# Substitutions in a nanobody against a ketosteroid isomerase-related protein

The starting design is a 118-residue nanobody (VHH) modelled with all three CDRs against a ketosteroid isomerase-related protein from Bradyrhizobium.

Target: MPSHVDLAKLFLNILGSGNLSSLKDIFSEDIRIEYPGLRAVTGSGKVVLLLKRIFSQFETLRFEALDFIQDGEKLCVTWKNDGRLKTGDAFRNEGATVLHIKNGAIDYVSDYFKYDRKDTQP

Starting nanobody: QVKLEESGGGLVQAGGSLRLSCAASGSISSILVMGWFRQAPGKEREFVADIEFEEDSTYYADSVKGRFTIYRDNYKNTVYLQMNSLKPEDTAVYYCNAVIPFSRGPYWGQGTQVTVSS

Numbering runs sequentially along each chain, with no antibody scheme. Both the structures and the changes in binding are computational predictions, not measurements.

In CDR1, Leu32 and Val33 lean on target Leu38, and Ser29 hydrogen-bonds to target Gln57. CDR2 supplies salt bridges, from Asp50 and Glu52 to target Arg39 and from Glu54 to target Arg53. In CDR3, Phe102 sits among the target's Ile54, Phe55, Phe58, Phe91, Asn93 and Phe113, while Arg104 pairs with target Asp119.

Every substitution is in the nanobody. Each mutant is compared with the template, meaning the best design up to that point.

## Leu32→Pro/Tyr59→Thr

Leu32 rests against target Leu38, and Tyr59 against target Arg39. The mutant is strongly disfavored by the calculation, which finds no reliable way to dock it. Proline may distort CDR1, and threonine lacks tyrosine's reach, but their effects cannot be separated.

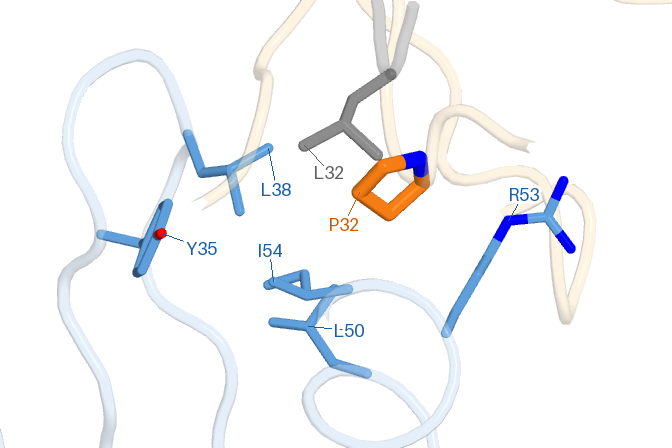
Leu32→Pro near target Tyr35, Leu38, Leu50, Arg53 and Ile54, with the old side chain gray, the new one orange and target residues blue. Only one of the repeated predictions is pictured each time, with dashes for its possible hydrogen bonds; a bond that most other predictions lack is treated as absent in the text.

## Ser103→Arg

Ser103 only grazes target Phe113. The substitution is predicted to be neutral, and the template stays. Arginine finds no lasting partner, so it probably points into solvent. Glu54 loses a contact with target Arg53 and Arg104 a hydrogen bond, at no evident cost.

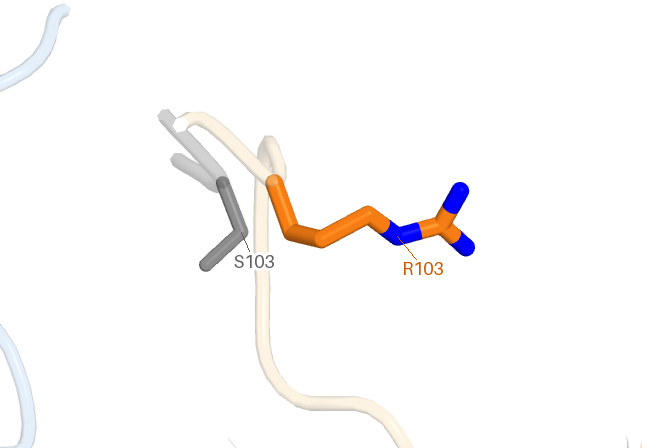
Ser103→Arg, with no target residue near enough to draw.

## Val33→Gln

Val33 lies against target Leu38. The predicted effect is large and positive, and this mutant becomes the template. Glutamine keeps that contact and adds a hydrogen bond to the backbone of target Gly37. A longer side chain with a polar tip plausibly suits a loop whose backbone is exposed.

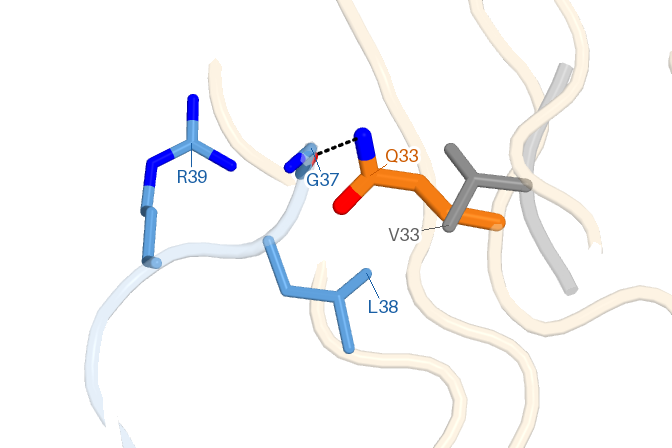
Val33→Gln beside target Gly37, Leu38 and Arg39.

## Arg104→Leu

In this template, Arg104 lies along target Tyr115. The mutant is favored by the calculation and is carried forward. Leu104 contacts target Phe113 and Asp116, with a backbone hydrogen bond to the latter, and Phe102 gains a backbone pairing with target Arg117. A compact hydrophobic residue seems to let CDR3 settle against the target's C-terminal stretch. Gln33 loses its hydrogen bond, so that bond may not be essential.

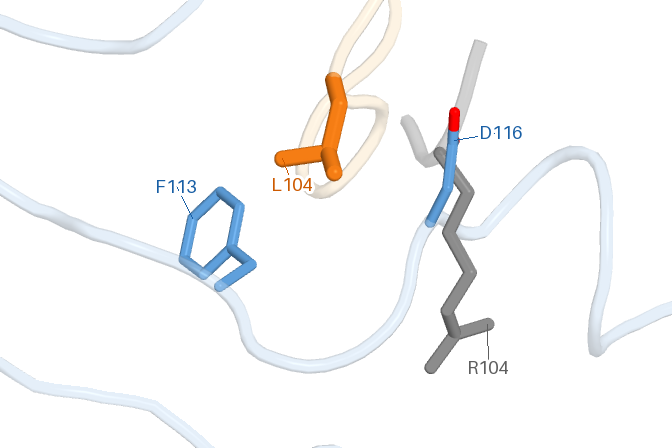
Arg104→Leu near target Phe113 and Asp116, with the old binder overlaid on the new pose.

## Ser103→Arg with Leu104 present

Ser103 now brushes target Pro36, Asp116, Arg117 and Lys118. This time the substitution is predicted to be deleterious. Arginine makes only glancing contacts, and backbone hydrogen bonds from Pro101, Leu104 and Gly105 to the target disappear. The closer fit of CDR3 apparently leaves less room for a long, positive side chain.

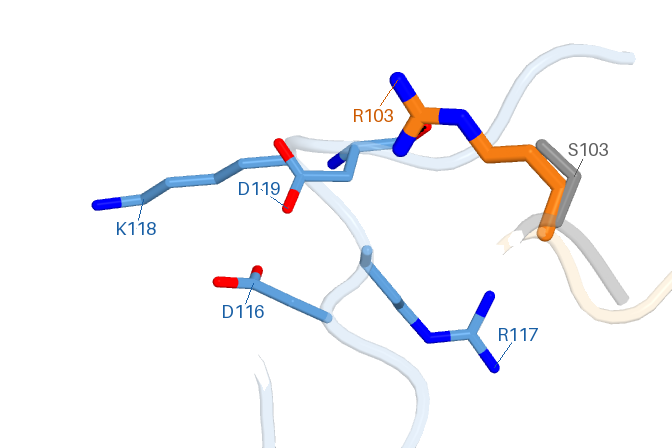
Ser103→Arg near target Asp116, Arg117, Lys118 and Asp119.

## Phe53→Trp/Ser103→Arg

Phe53 just reaches target Arg53, and Ser103 skims the C-terminal stretch. The pair is less likely to bind, by the model. Trp53 lies more fully against target Arg53, but Arg103 meets target Arg117, which loses its backbone bonds to Pro101 and Phe102. Arg103 is the likelier cause, since it is disfavored alone on this template.

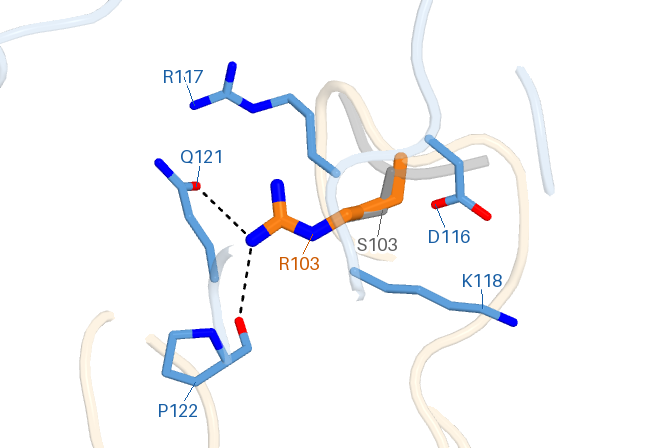
Ser103→Arg near target Asp116, Arg117, Lys118, Gln121 and Pro122.

## Phe53→Leu

Phe53 has only its light contact with target Arg53. The predicted effect is negative. Leucine touches that residue just as lightly, so the contacts do not explain the drop, though an aromatic face may suit arginine better.

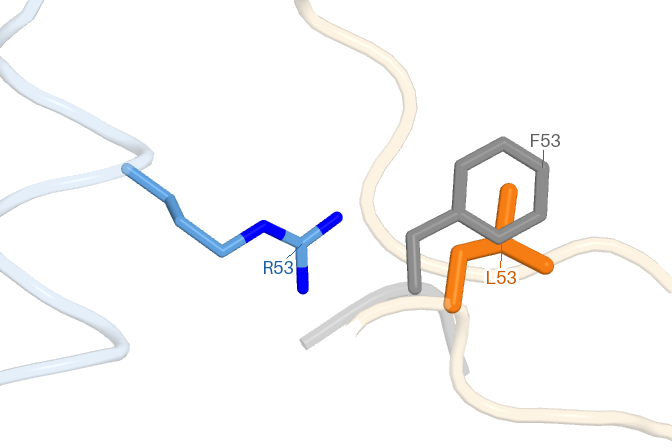
Phe53→Leu beside target Arg53.

## Phe53→Trp/Glu54→Val

Phe53 grazes target Arg53, and Glu54 now rests on target Leu49. This combination is predicted to be beneficial and becomes the template. Trp53 lies against target Arg53, while Val54 contacts the target helix at Lys46, Leu49 and Leu50. CDR1 also gains contacts, including Leu32 with target Leu50. Valine plausibly suits the leucines better than a carboxylate does, and indole offers arginine a broad face, but neither substitution is isolated here.

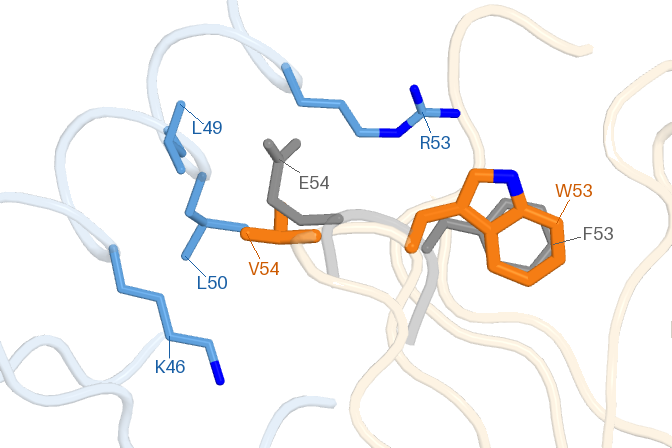
Phe53→Trp/Glu54→Val against target Lys46, Leu49, Leu50 and Arg53.

## Pro106→Tyr/Tyr107→Gly

Tyr107 rests against target Lys118, which Pro106 touches lightly. The calculation strongly disfavors the mutant. Neither new residue holds a target contact, and more distant links go too, including Glu52's salt bridge to target Lys46. Losing both a rigid proline and an aromatic ring may loosen the base of CDR3.

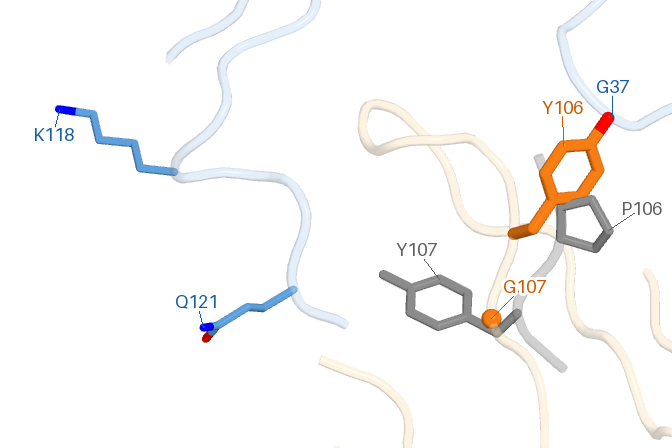
Pro106→Tyr/Tyr107→Gly near target Gly37, Lys118 and Gln121.

## Ser30→Arg/Tyr107→Trp

Ser30 sits against target Arg53, and Tyr107 against target Lys118. The predicted effect is strongly negative. Arg30 hydrogen-bonds to target Ser56 but brings its positive charge close to target Arg53. Trp107 keeps no stable contact, and Phe102 loses its backbone pairing with target Arg117. Charge repulsion and a poorly fitting ring could both contribute.

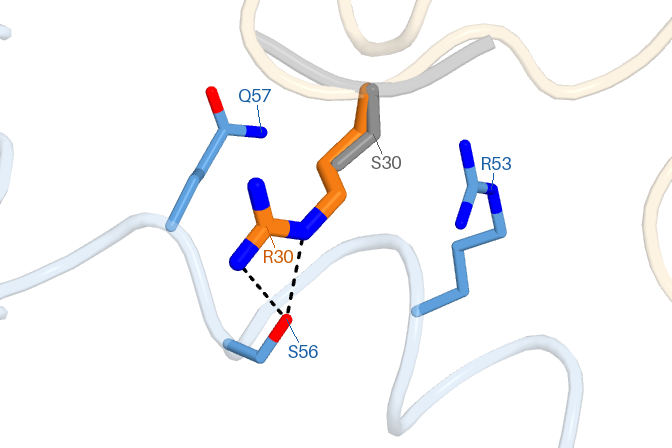
Ser30→Arg near target Arg53, Ser56 and Gln57.

## Leu32→Arg

Leu32 is now surrounded by target Tyr35, Leu38, Leu50, Arg53 and Ile54. The mutant is much less likely to bind, by the model, and has no dependable placement. Arginine would put a long, charged group into a mostly hydrophobic site beside another arginine.

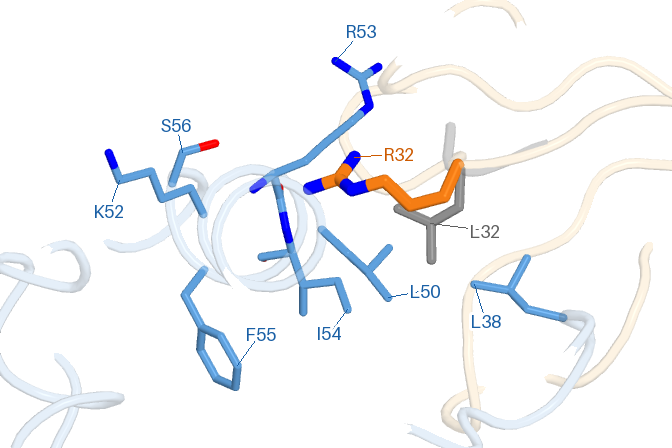
Leu32→Arg overlaid on the earlier design's pose, near target Leu38, Leu50, Arg53 and Ile54.

## Trp53→Tyr

Trp53 lies against target Arg53. The substitution is disfavored by the calculation. Tyrosine keeps that contact, but Val54 and Ser57 lose target Lys46, and Leu32 loses target Leu50. The larger indole may help position the neighboring residues on the helix.

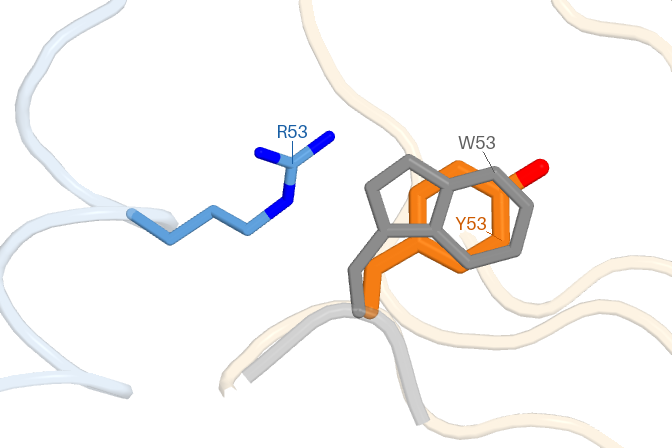
Trp53→Tyr beside target Arg53.

## Leu104→His

Leu104 contacts target Phe113 and Asp116. Histidine here is predicted to be deleterious. It hydrogen-bonds to the backbone of target Phe113 and Tyr115, but the bond to target Asp116 goes, as does Phe102's pairing with target Arg117. The new bonds seem to come at the price of a better loop arrangement.

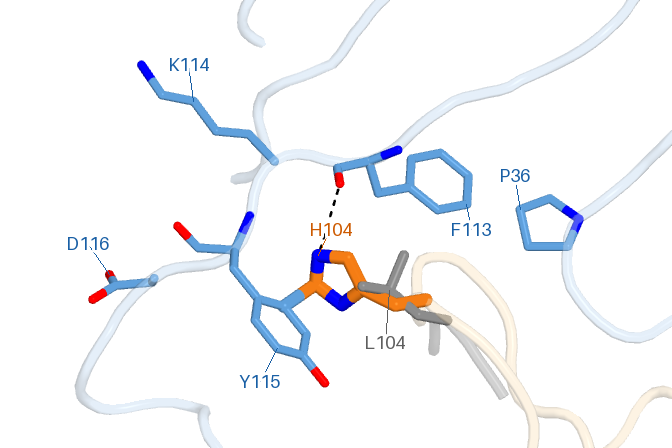
Leu104→His among target Pro36, Phe113, Lys114, Tyr115 and Asp116.

## Met34→Val/Pro101→Ala

Met34 has no regular target contact, and Pro101 touches target Ile54. The predicted effect is negative. Ala101 keeps that contact and Val34 makes none. CDR1 trades the contacts of Ser29 with target Gln57 and Ser30 with target Arg53 for backbone bonds to that arginine. Altered core packing or a more flexible CDR3 could be responsible.

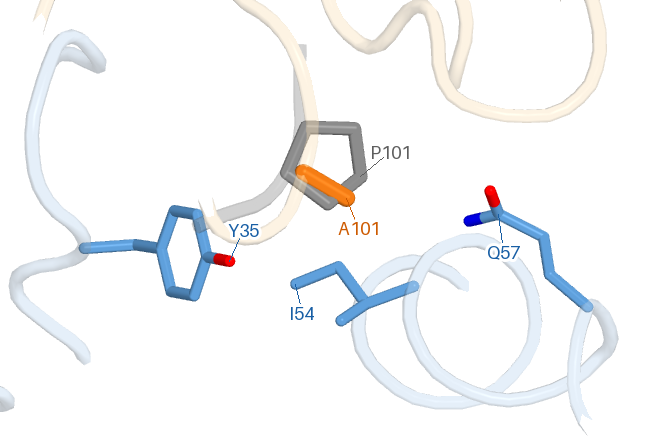
Pro101→Ala near target Tyr35, Ile54 and Gln57.

## Val54→Met

Val54 meets target Lys46, Leu49 and Leu50. With methionine the design is less likely to bind, by the model. Both leucine contacts remain, but target Lys46 loses this residue, its salt bridge to Glu52 and its hydrogen bond to Ser57. Hydrophobicity alone seems insufficient, and a short side chain may let CDR2 sit closer.

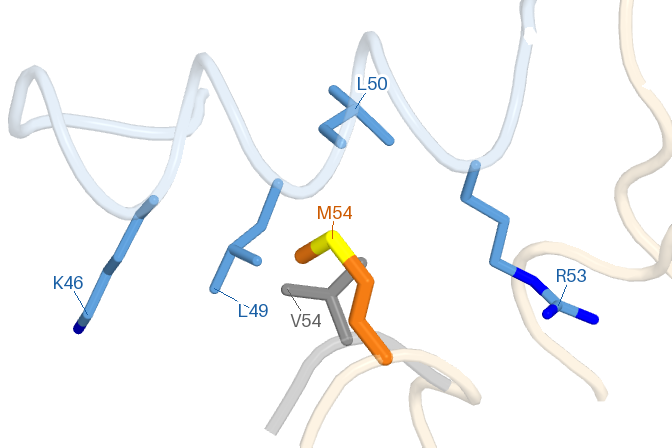
Val54→Met against target Lys46, Leu49, Leu50 and Arg53.

## Tyr59→Asp

Tyr59 lies against target Arg39. The substitution is predicted to be strongly deleterious. Aspartate still touches the arginine but forms no salt bridge, and Glu52 and Val54 lose target Lys46. With Asp50 and Glu52 already paired to target Arg39, another carboxylate probably crowds negative charge where a ring serves better.

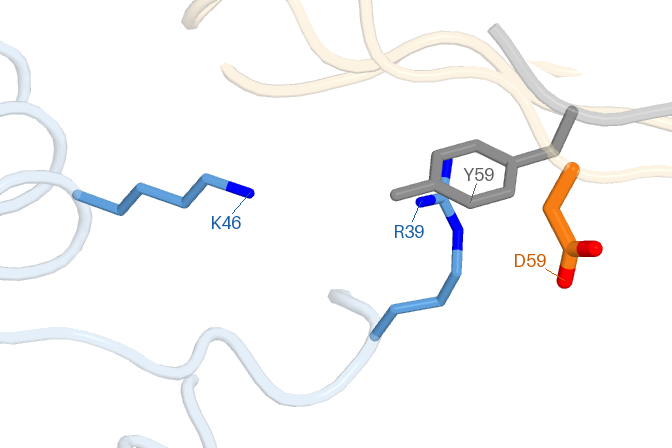
Tyr59→Asp near target Arg39 and Lys46.

## Leu32→Phe/Leu104→Met

Leu32 fills the site between target Leu38 and the helix, while Leu104 meets target Phe113 and Asp116. The mutant is heavily disfavored by the calculation, with no trustworthy docked structure. Both residues remain hydrophobic, which suggests that shape matters. Phenylalanine may be too bulky, although methionine could share the blame.

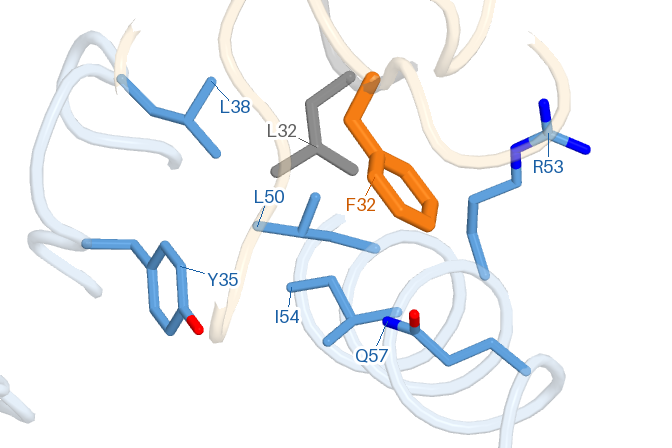
Leu32→Phe among target Tyr35, Leu38, Leu50, Arg53, Ile54 and Gln57.

## Glu55→Asp/Leu104→Pro

Glu55 rests against target Lys46 and Leu49, and Leu104 makes its backbone bond to target Asp116. The predicted effect is large and negative. Asp55 forms a salt bridge with target Lys46, but Val54 loses that lysine and target Leu50. Pro104 only skims target Pro36 and Tyr115, and Phe102's pairing with target Arg117 breaks. Proline restricts the backbone and has no amide hydrogen, so it may disrupt CDR3, though the shorter acid may also cost something.

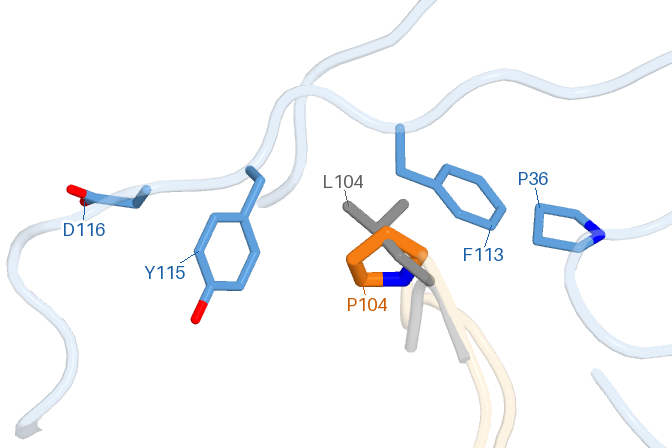
Leu104→Pro near target Pro36, Phe113, Tyr115 and Asp116.

## The resulting design and the target's preferences

The best design overall carries Val33→Gln/Phe53→Trp/Glu54→Val/Arg104→Leu. The calculation favors it strongly over the start and models its interface with confidence.

Final nanobody: QVKLEESGGGLVQAGGSLRLSCAASGSISSILQMGWFRQAPGKEREFVADIEWVEDSTYYADSVKGRFTIYRDNYKNTVYLQMNSLKPEDTAVYYCNAVIPFSLGPYWGQGTQVTVSS

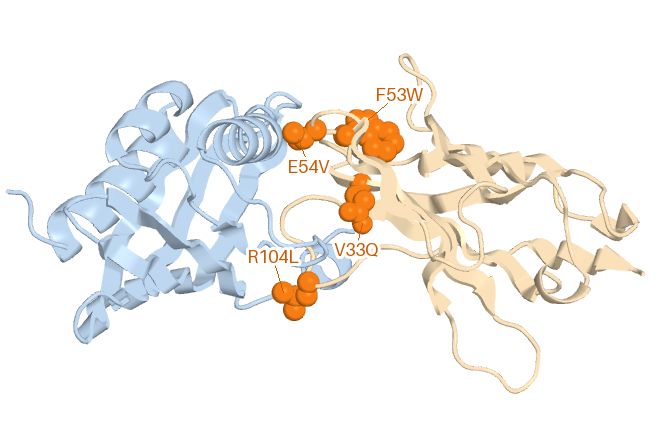
The final complex, with the target pale blue, the nanobody pale orange and side chains that differ from the start as orange spheres.

In CDR1, the predictions favor leucine at position 32, between the target's Leu38 loop and its helix. Every mutant replacing it fails to dock reliably, though only arginine is tested alone. Beside it, glutamine is preferred to valine at 33, against target Leu38.

In CDR2, they favor tryptophan at 53 against target Arg53, and a small hydrophobic residue at 54 against target Leu49 and Leu50. Asp50 and Glu52 supply the salt bridges to target Arg39, with Glu52 also reaching target Lys46, while position 59 does better with tyrosine than with another acid.

In CDR3, Phe102 occupies the target's aromatic pocket and looks like an anchor, although it is never varied. The predictions favor serine over arginine at 103 once leucine occupies 104, an arrangement that supports backbone bonds to target Asp116, Arg117 and Lys118. Pro106 and Tyr107 appear worth keeping.

The things to avoid, by these predictions, are positive charge near target Arg53 or Arg117, a long side chain at nanobody position 54, and new polar contacts that displace existing packing or backbone bonds.